# Redesigning a minibinder for the peroxide-responsive repressor PerR

The target is bacterial PerR: MTSRRNTIQKDLVRNTVYEMRRHVTANEVYEFIKEAYPRIGKGTVYRNLDILVEEGALKKVEVPDGPNRFDFTLKNHYHVRCIKCGEVFDVDMDQIPDLLERIHNTHGIEFVDYDISFKGICPKCREKVKEEQHG

The starting minibinder is: MTPKERMQQTGAQLQALGRLVEAGEAPPDALAILVRYMVRHHRLKQAFKADPTHSKKLRSAVAKLNREFNREVNRIIELMIEQAEAQ

Folding the sequences together gives this model.
């Protein structure tokens, strides 16, 4: 039994993150919602994002040197962060079979799940490197 | 209609639908529709501002979004009428 009610405002926030299809900040979510739903408060959006993360419906993506981002939680859905600009992209891949079984020093812990965070260089940053090398 | 006029119409319709959702007067699926078009509209507005040439592809996308949203709004209105008549 859930201890929290679904509300129109919570559904609005959740659906906005889903429809944006990218890793968004709380302020970006607020600005999108305010355009059509101007009575919504900034605090209401921020609180509902936190509630949705606590409930497991969203994932909070911590970004060094910037505001945290939010993403819709999907199974077999990982992330890659550009090490040059900090932008985060979705990685859609199958789960790796037997990954948890490859852990050698378990300390007796029952491992139940994992997440993978990749590092890379995004196309925009790759083009800037090539432009600087040829220019 | 110019692409700018279409975007303005879509924006006004989004706010009108938002008012219905806030008041609890819209059908259950109206919230999802509102959010979907709110996000798509915002993205097209940004793309339109960023492209001073207003390319044919961009103008076509604005017209397409406007037509699709108009159809969704009309469907919502029809559902509201049917619900009221079923009283």
């Amino acid at each position: 039994m859930t201890s929290r009610r679904n509300t129109i405002q919570k559904d609005l926030v959740r659906n906005t993150v889903y429809e944006m299809r990218r890793h968004v900040t709380a302020n970006e979510v607020y600005e999108f919602i305010k355009e059509a739903y101007p009575r919504i408060g900034k605090g209401t959006v921020y609180r509902n994002l936190d509630i949705l993360v606590e409930e497991g419906a969203l994932k909070k993506v911590e970004v060094p040197d910037g505001p945290n981002r939010f993403d819709f939680t999907l199974k077999n859905h990982y992330h890659v962060r550009c090490i040059k600009c900090g932008e985060v992209f979705d990685v859609d891949m199958d789960q790796i079979p037997d990954l948890l079984e490859r852990i050698h020093n378990t300390h007796g812990i029952e491992f139940v799940d994992y997440d993978i965070s990749f590092k890379g260089i995004c196309p925009k940053c790759r083009e800037k490197v090539k432009e600087e090398q040829h220019g | 209609m110019t692409p700018k006029e279409r975007m303005q119409q879509t924006g006004a319709q989004l706010q009108a639908l938002g008012r219905l959702v806030e008041a609890g007067e819209a059908p259950p699926d109206a919230l999802a529709i509102l959010v979907r078009y709110m996000v798509r509209h915002h993205r097209l507005k940004q793309a339109f501002k960023a492209d001073p040439t207003h390319s044919k592809k961009l103008r076509s996308a604005v017209a397409k979004l406007n037509r699709e949203f108009n159809r969704e709004v009309n469907r919502i209105i029809e559902l509201m009428i049917e619900q009221a008549e079923a009283q």

Every structure and binding outcome here comes from computer prediction, not from measurement.

## E22F

What happens when Glu22, in the binder's first helix, becomes phenylalanine? The change is expected to enhance affinity. Glutamate rests only against the target's Tyr37, while the ring also reaches Ile8 and Leu12. Covering this hydrophobic patch probably explains the gain, and the variant becomes the parent.

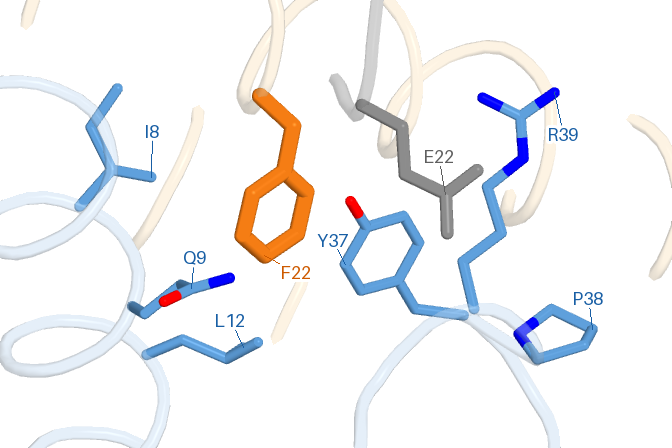
E22F near the target's Ile8, Leu12 and Tyr37, with the old side chain gray, the new one orange and target residues blue. Here and below, any dashes link polar atoms that lie close in one sampled model; the discussion ignores those that don't recur across predictions.

## T10I, G24I and A47R

How do isoleucines in helix 1 and the following loop fare alongside an arginine in helix 2? The variant outperforms its parent in silico, and all three changes carry forward.

None of the new side chains holds a steady target contact, though Gly24 grazed PerR's Arg4. Instead, binder Glu25 now lies against Arg4 and hydrogen bonds to the Arg5 backbone, while binder Met38 meets target Tyr37. The benefit may be indirect, and no single change can claim it.

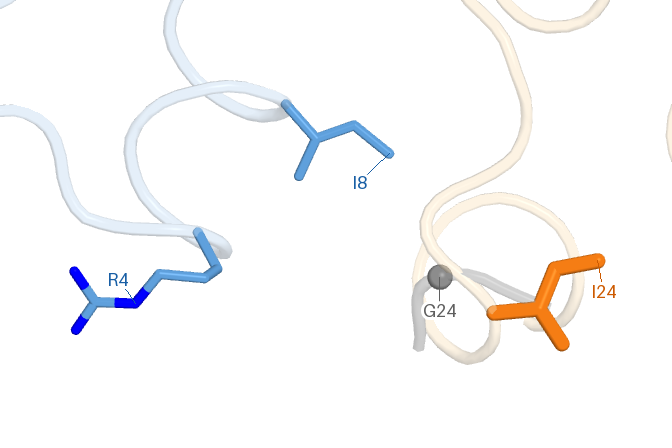
G24I with the target's Arg4 and Ile8.

## V35G, R36Y and R43Q

What if helix 2 takes a glycine, a tyrosine and a glutamine? This is expected to hurt badly, and no reliable pose emerges.

In the parent, Val35 sits against PerR's Asn15 and Glu19, Arg36 forms a salt bridge with Glu19, and Arg43 contacts target Met20. Glycine removes a side chain and tends to loosen helices, while tyrosine cannot keep the charge pairing. Any of the changes could contribute.

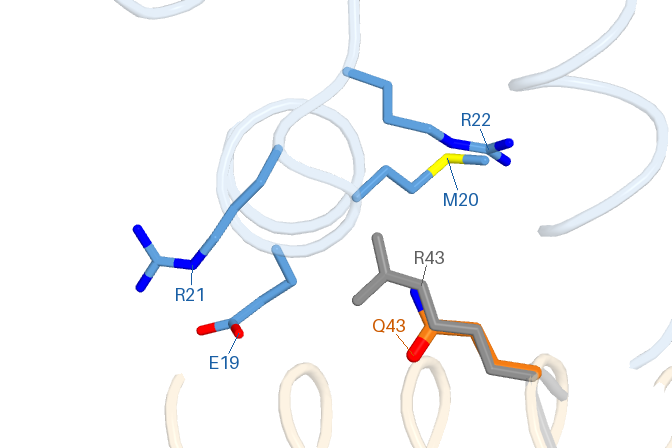
R43Q overlaid on the parent's pose, near target Met20 and Arg22.

## L31M, A32L and V35L

How does helix 2 respond to a different set of hydrophobic side chains? The variant is predicted to bind far worse, with no dependable placement on the target.

The parent's Leu31 nestles against PerR's Asp11 and Leu12, and its Ala32 just brushes Asn15 and Glu19, beside Val35. Since all the replacements are nonpolar, shape or crowding is a plausible problem.

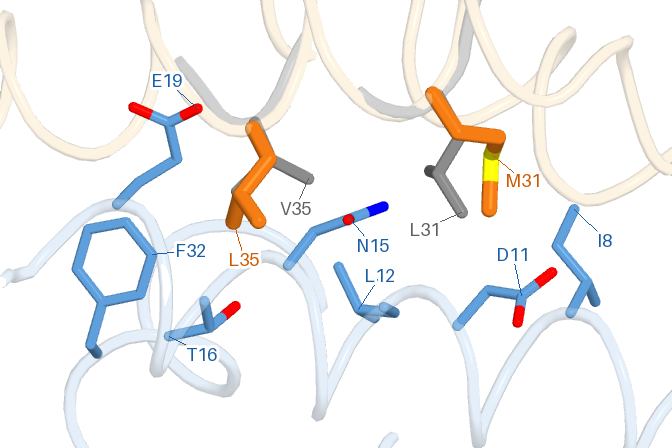
V35L and L31M overlaid on the parent's pose, near target Asp11, Leu12, Asn15 and Glu19.

## E25W

What does tryptophan do in place of the binder's loop residue Glu25? It is expected to reduce affinity. The large ring lies against PerR's Arg4, Arg5 and Ile8, but the hydrogen bond to the Arg5 backbone disappears. In this pose, broader contact apparently fails to make up for losing an acidic group beside two arginines.

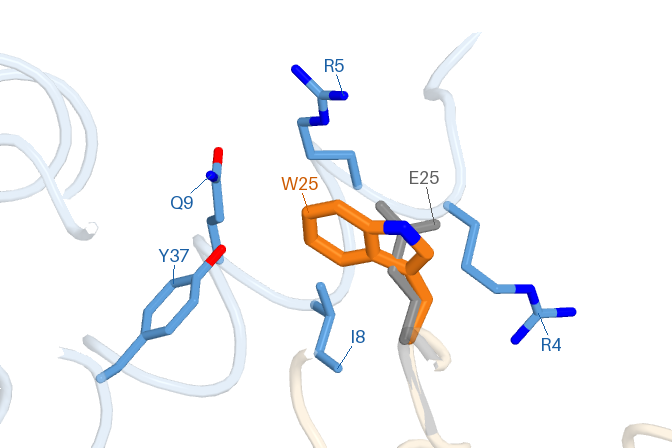
E25W near target Arg4, Arg5 and Ile8, with the parent overlaid on the new pose.

## R43Y

And tyrosine in place of Arg43, on helix 2? This variant is predicted to bind better and becomes the parent.

Arg43 touches PerR's Met20 and hydrogen bonds to its backbone, but puts a positive charge near target Arg22. Tyrosine keeps the Met20 interactions, leans on Arg22 and hydrogen bonds to it. Replacing repulsion with a favorable contact likely outweighs the losses elsewhere: binder Glu25 gives up its bond to target Arg5, and binder Met38 leaves target Tyr37.

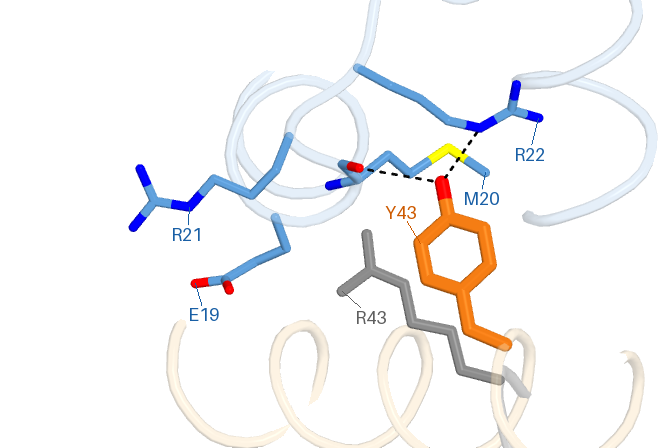
R43Y beside the target's Met20 and Arg22.

## L31E, A32L and H42F

What comes of putting glutamate, leucine and phenylalanine along helix 2? The combination underperforms sharply in silico and yields no trustworthy pose.

Glutamate would place a negative charge where binder Leu31 meets PerR's Asp11, inviting repulsion. The other changes enlarge Ala32 and replace His42, which rests on target Phe32, so the cause stays ambiguous.

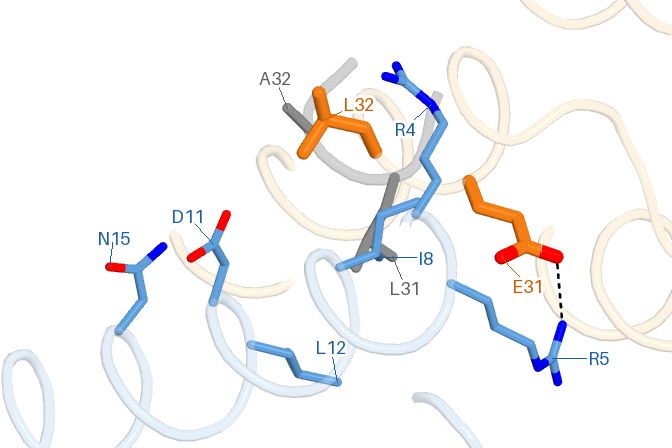
L31E and A32L near target Asp11, Leu12 and Asn15.

## F22N, L31Q and V39F

How does the binder fare with amides at 22 and 31 and a ring at 39? Together they are expected to reduce affinity greatly, leaving the pose uncertain.

Binder Phe22 and Leu31 both cover PerR's Leu12, a job that suits polar side chains poorly. Phenylalanine may also be too bulky where binder Val39 fits against target Glu19, Met20 and Phe32.

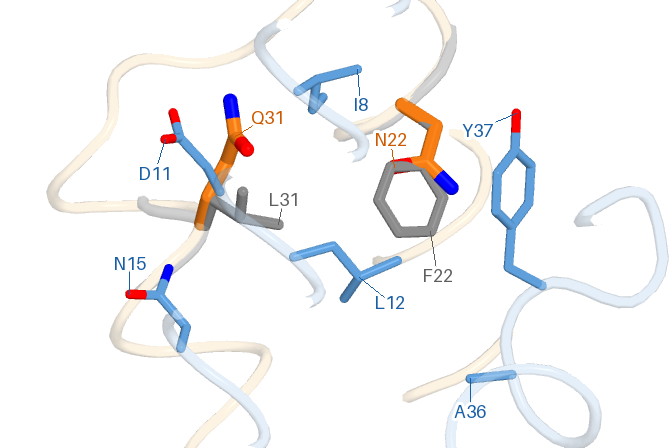
F22N and L31Q overlaid on the parent's pose, near target Ile8, Asp11, Leu12 and Tyr37.

## E5Q

Does removing a charge early in helix 1 matter? The variant is predicted to bind about as well as the parent, which stays. Neither binder Glu5 nor its replacement makes lasting contact with PerR, consistent with that indifference.

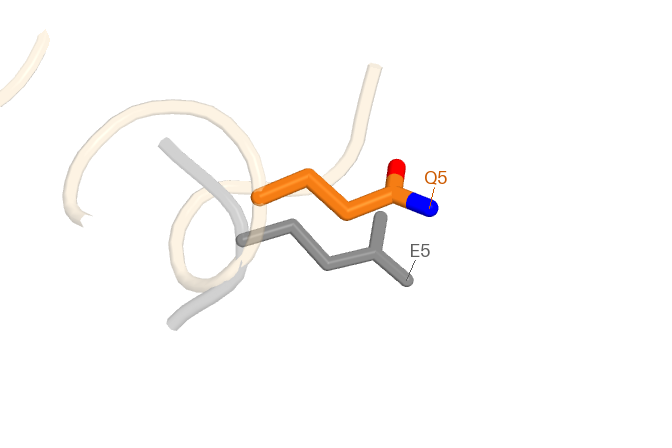
E5Q, with no target residue close enough to draw.

## E25M, L31F and Y43F

What about methionine in the loop and two phenylalanines in helix 2? They are expected to hurt severely, and no convincing complex forms.

Methionine cannot keep the salt bridge that the parent's Glu25 now makes with PerR's Arg4. Phenylalanine lacks the hydroxyl that binder Tyr43 uses for hydrogen bonding, and is bulkier than Leu31. These possible costs cannot be separated.

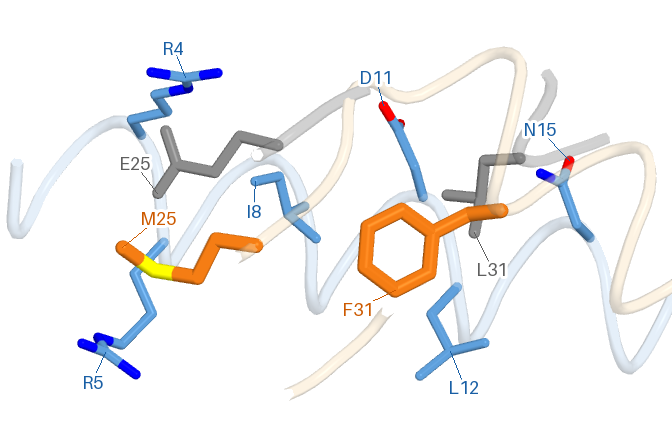
E25M and L31F near target Arg4, Asp11 and Leu12.

## E25N, P28E and L31A

What follows from two polar loop substitutions and an alanine at 31? The variant is predicted to bind much worse, without a settled pose.

Asparagine gives up the charge pairing with PerR's Arg4. Glutamate brings like charge toward target Asp11, which binder Pro28 only skims, and alanine is probably too short to reach Asp11 and Leu12 as leucine does.

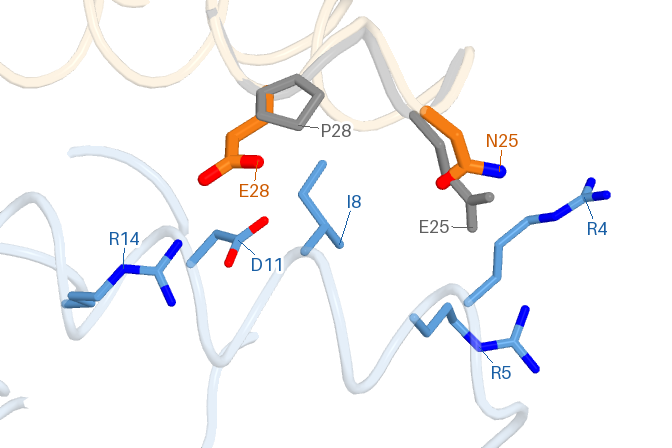
E25N and P28E overlaid on the parent's pose, near target Arg4 and Asp11.

## F22E, E25K and Y43R

What if positions 22 and 43 revert while the loop gains a lysine? The result underperforms the parent by a wide margin in silico.

Binder Glu22 keeps target Tyr37 but loses Ile8 and Leu12, and Arg43 keeps Met20 but loses Arg22. Binder Lys25 touches target Arg4 and Ile8, with a backbone hydrogen bond to Arg4 but no salt bridge. New contacts elsewhere, including a hydrogen bond from binder His42 to target Glu35, evidently do not compensate.

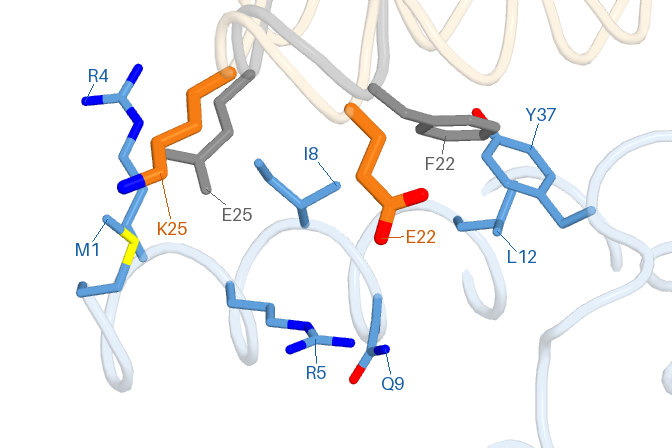
F22E and E25K near target Arg4, Ile8, Leu12 and Tyr37.

## E25R, R36K and Y43R

How do basic residues at 25, 36 and 43 perform? The set is expected to reduce affinity.

Binder Arg25 loses PerR's Arg4 and only grazes Ile8. Lys36 still touches target Glu19, without the salt bridge, and Arg43 again sits near the like-charged target Arg22. Poorer charge matching may be responsible, despite a new hydrogen bond between binder His42 and target Glu35.

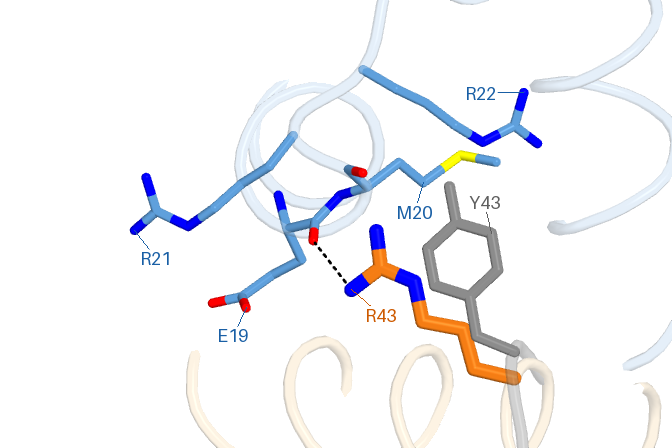
Y43R beside target Met20 and Arg22.

## F22Y, V35S and H42E

What is the effect of hydroxyl groups at 22 and 35, plus an acid at 42? The variant is predicted to bind far worse, and its placement is unreliable.

Serine offers less nonpolar surface than binder Val35, glutamate puts charge against PerR's Phe32, and tyrosine adds polarity near the target's Ile8 and Leu12. Which matters most is unresolved.

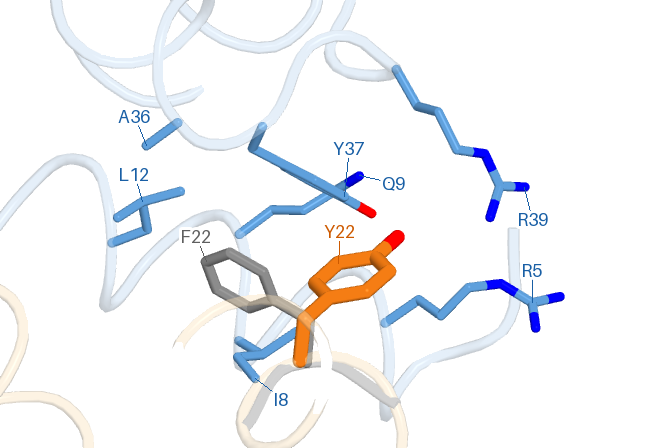
F22Y overlaid on the parent's pose, near target Ile8, Leu12 and Tyr37.

## G11A, F22E and R47A

What happens with alanines at 11 and 47 and glutamate back at 22? This is expected to hurt. Binder positions 11 and 47 have no stable target contact before or after, whereas Glu22 abandons PerR's Ile8 and Leu12. That loss is the likeliest cause, mirroring E22F.

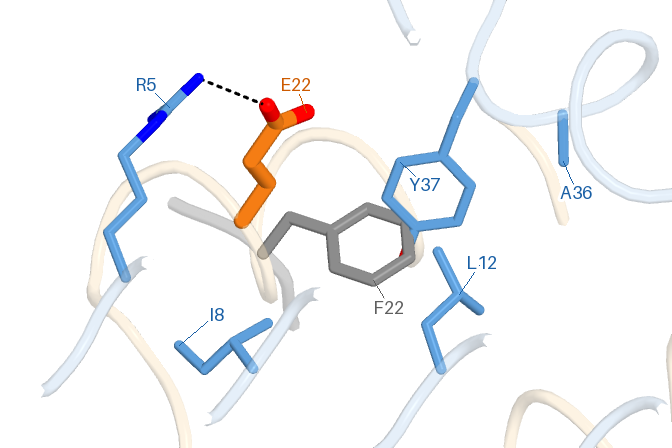
F22E near target Ile8, Leu12 and Tyr37.

## L31K

What does lysine do in place of Leu31 on helix 2? It is expected to reduce affinity drastically, and no credible pose remains.

Lysine might in principle pair with PerR's Asp11, but it replaces a branched hydrocarbon that also contacts Leu12. This lone substitution shows how sensitive the position is, and suggests that nonpolar fit counts for more than charge pairing.

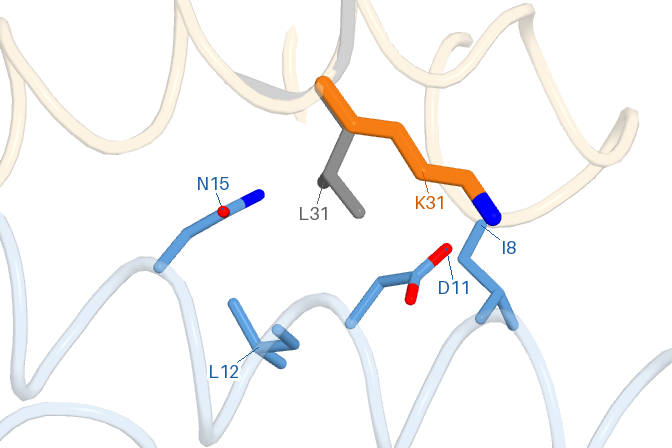
L31K overlaid on the parent's pose, near target Asp11 and Leu12.

## F22L, E25V and R36K

How do leucine in helix 1, valine in the loop and lysine in helix 2 fare together? The variant outperforms its parent in silico, and all three changes are kept.

The pose shifts. Binder Leu22 and Val25 make no steady target contact, and Lys36 touches PerR's Glu19 without a salt bridge. Binder Met38 leaves target Ala36, and Tyr43 no longer rests on Met20. Meanwhile, in helix 3, Asn70 gains target Glu35 and Ala36, and Val73 gains Ala36. The new arrangement plausibly explains the improvement, though no individual change can be credited.

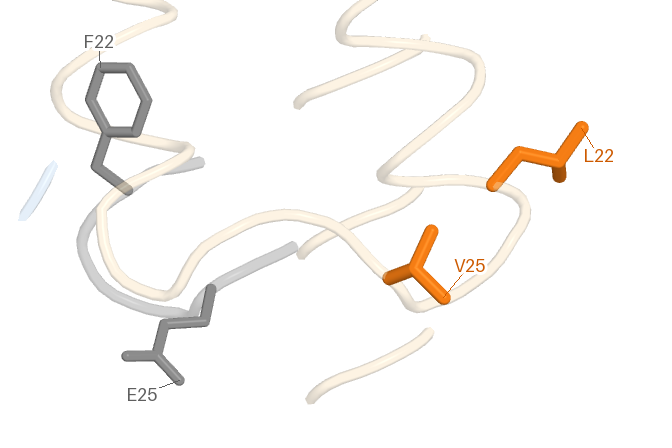
F22L and E25V, with the parent overlaid on the new pose and no target residue close enough to draw.

## The resulting design

The best design carries T10I, E22L, G24I, E25V, R36K, R43Y and A47R. It is predicted to bind far better than the starting minibinder, with a confidently modelled interface.

Its sequence is: MTPKERMQQIGAQLQALGRLVLAIVAPPDALAILVKYMVRHHYLKQRFKADPTHSKKLRSAVAKLNREFNREVNRIIELMIEQAEAQ

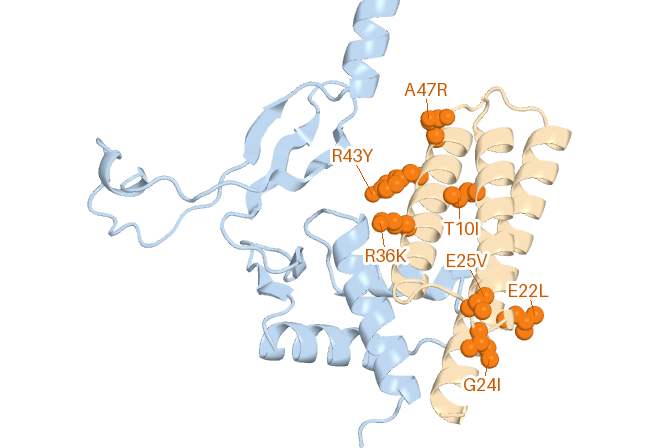
The final complex, with the target pale blue, the binder pale orange and side chains that differ from the start as orange spheres.

## What PerR wants from a binder

The predictions favor a helix 2 with modestly sized hydrophobic side chains: Leu31 against the target's Asp11 and Leu12, Val35 against Asn15 and Glu19, and Val39 against Glu19 and Phe32. Binder Met38 and His42 also cover target Phe32, while Lys36 touches Glu19 and Lys45 pairs with Glu35.

In the final pose, helix 3 supplies the rest. Beyond Asn70 and Val73, nonpolar Ile77 meets target Tyr37, Ile81 meets Arg5 and Ile8, and Ala84 meets Arg4. Acidic Glu78 and Glu85 form salt bridges with target Arg39 and Arg5, respectively. No trial varies these positions.

Other preferences depend on the pose. Before the shift, the predictions favor phenylalanine over glutamate at binder position 22, glutamate over tryptophan at 25, and tyrosine over arginine at 43. Afterward, none of these positions is a steady part of the interface.

Above all, the predictions argue against replacing Leu31. Every variant that alters it, Val35, Val39 or His42 is predicted to bind far worse, although only L31K is tested alone. They also suggest keeping positive charge away from the target's Arg22.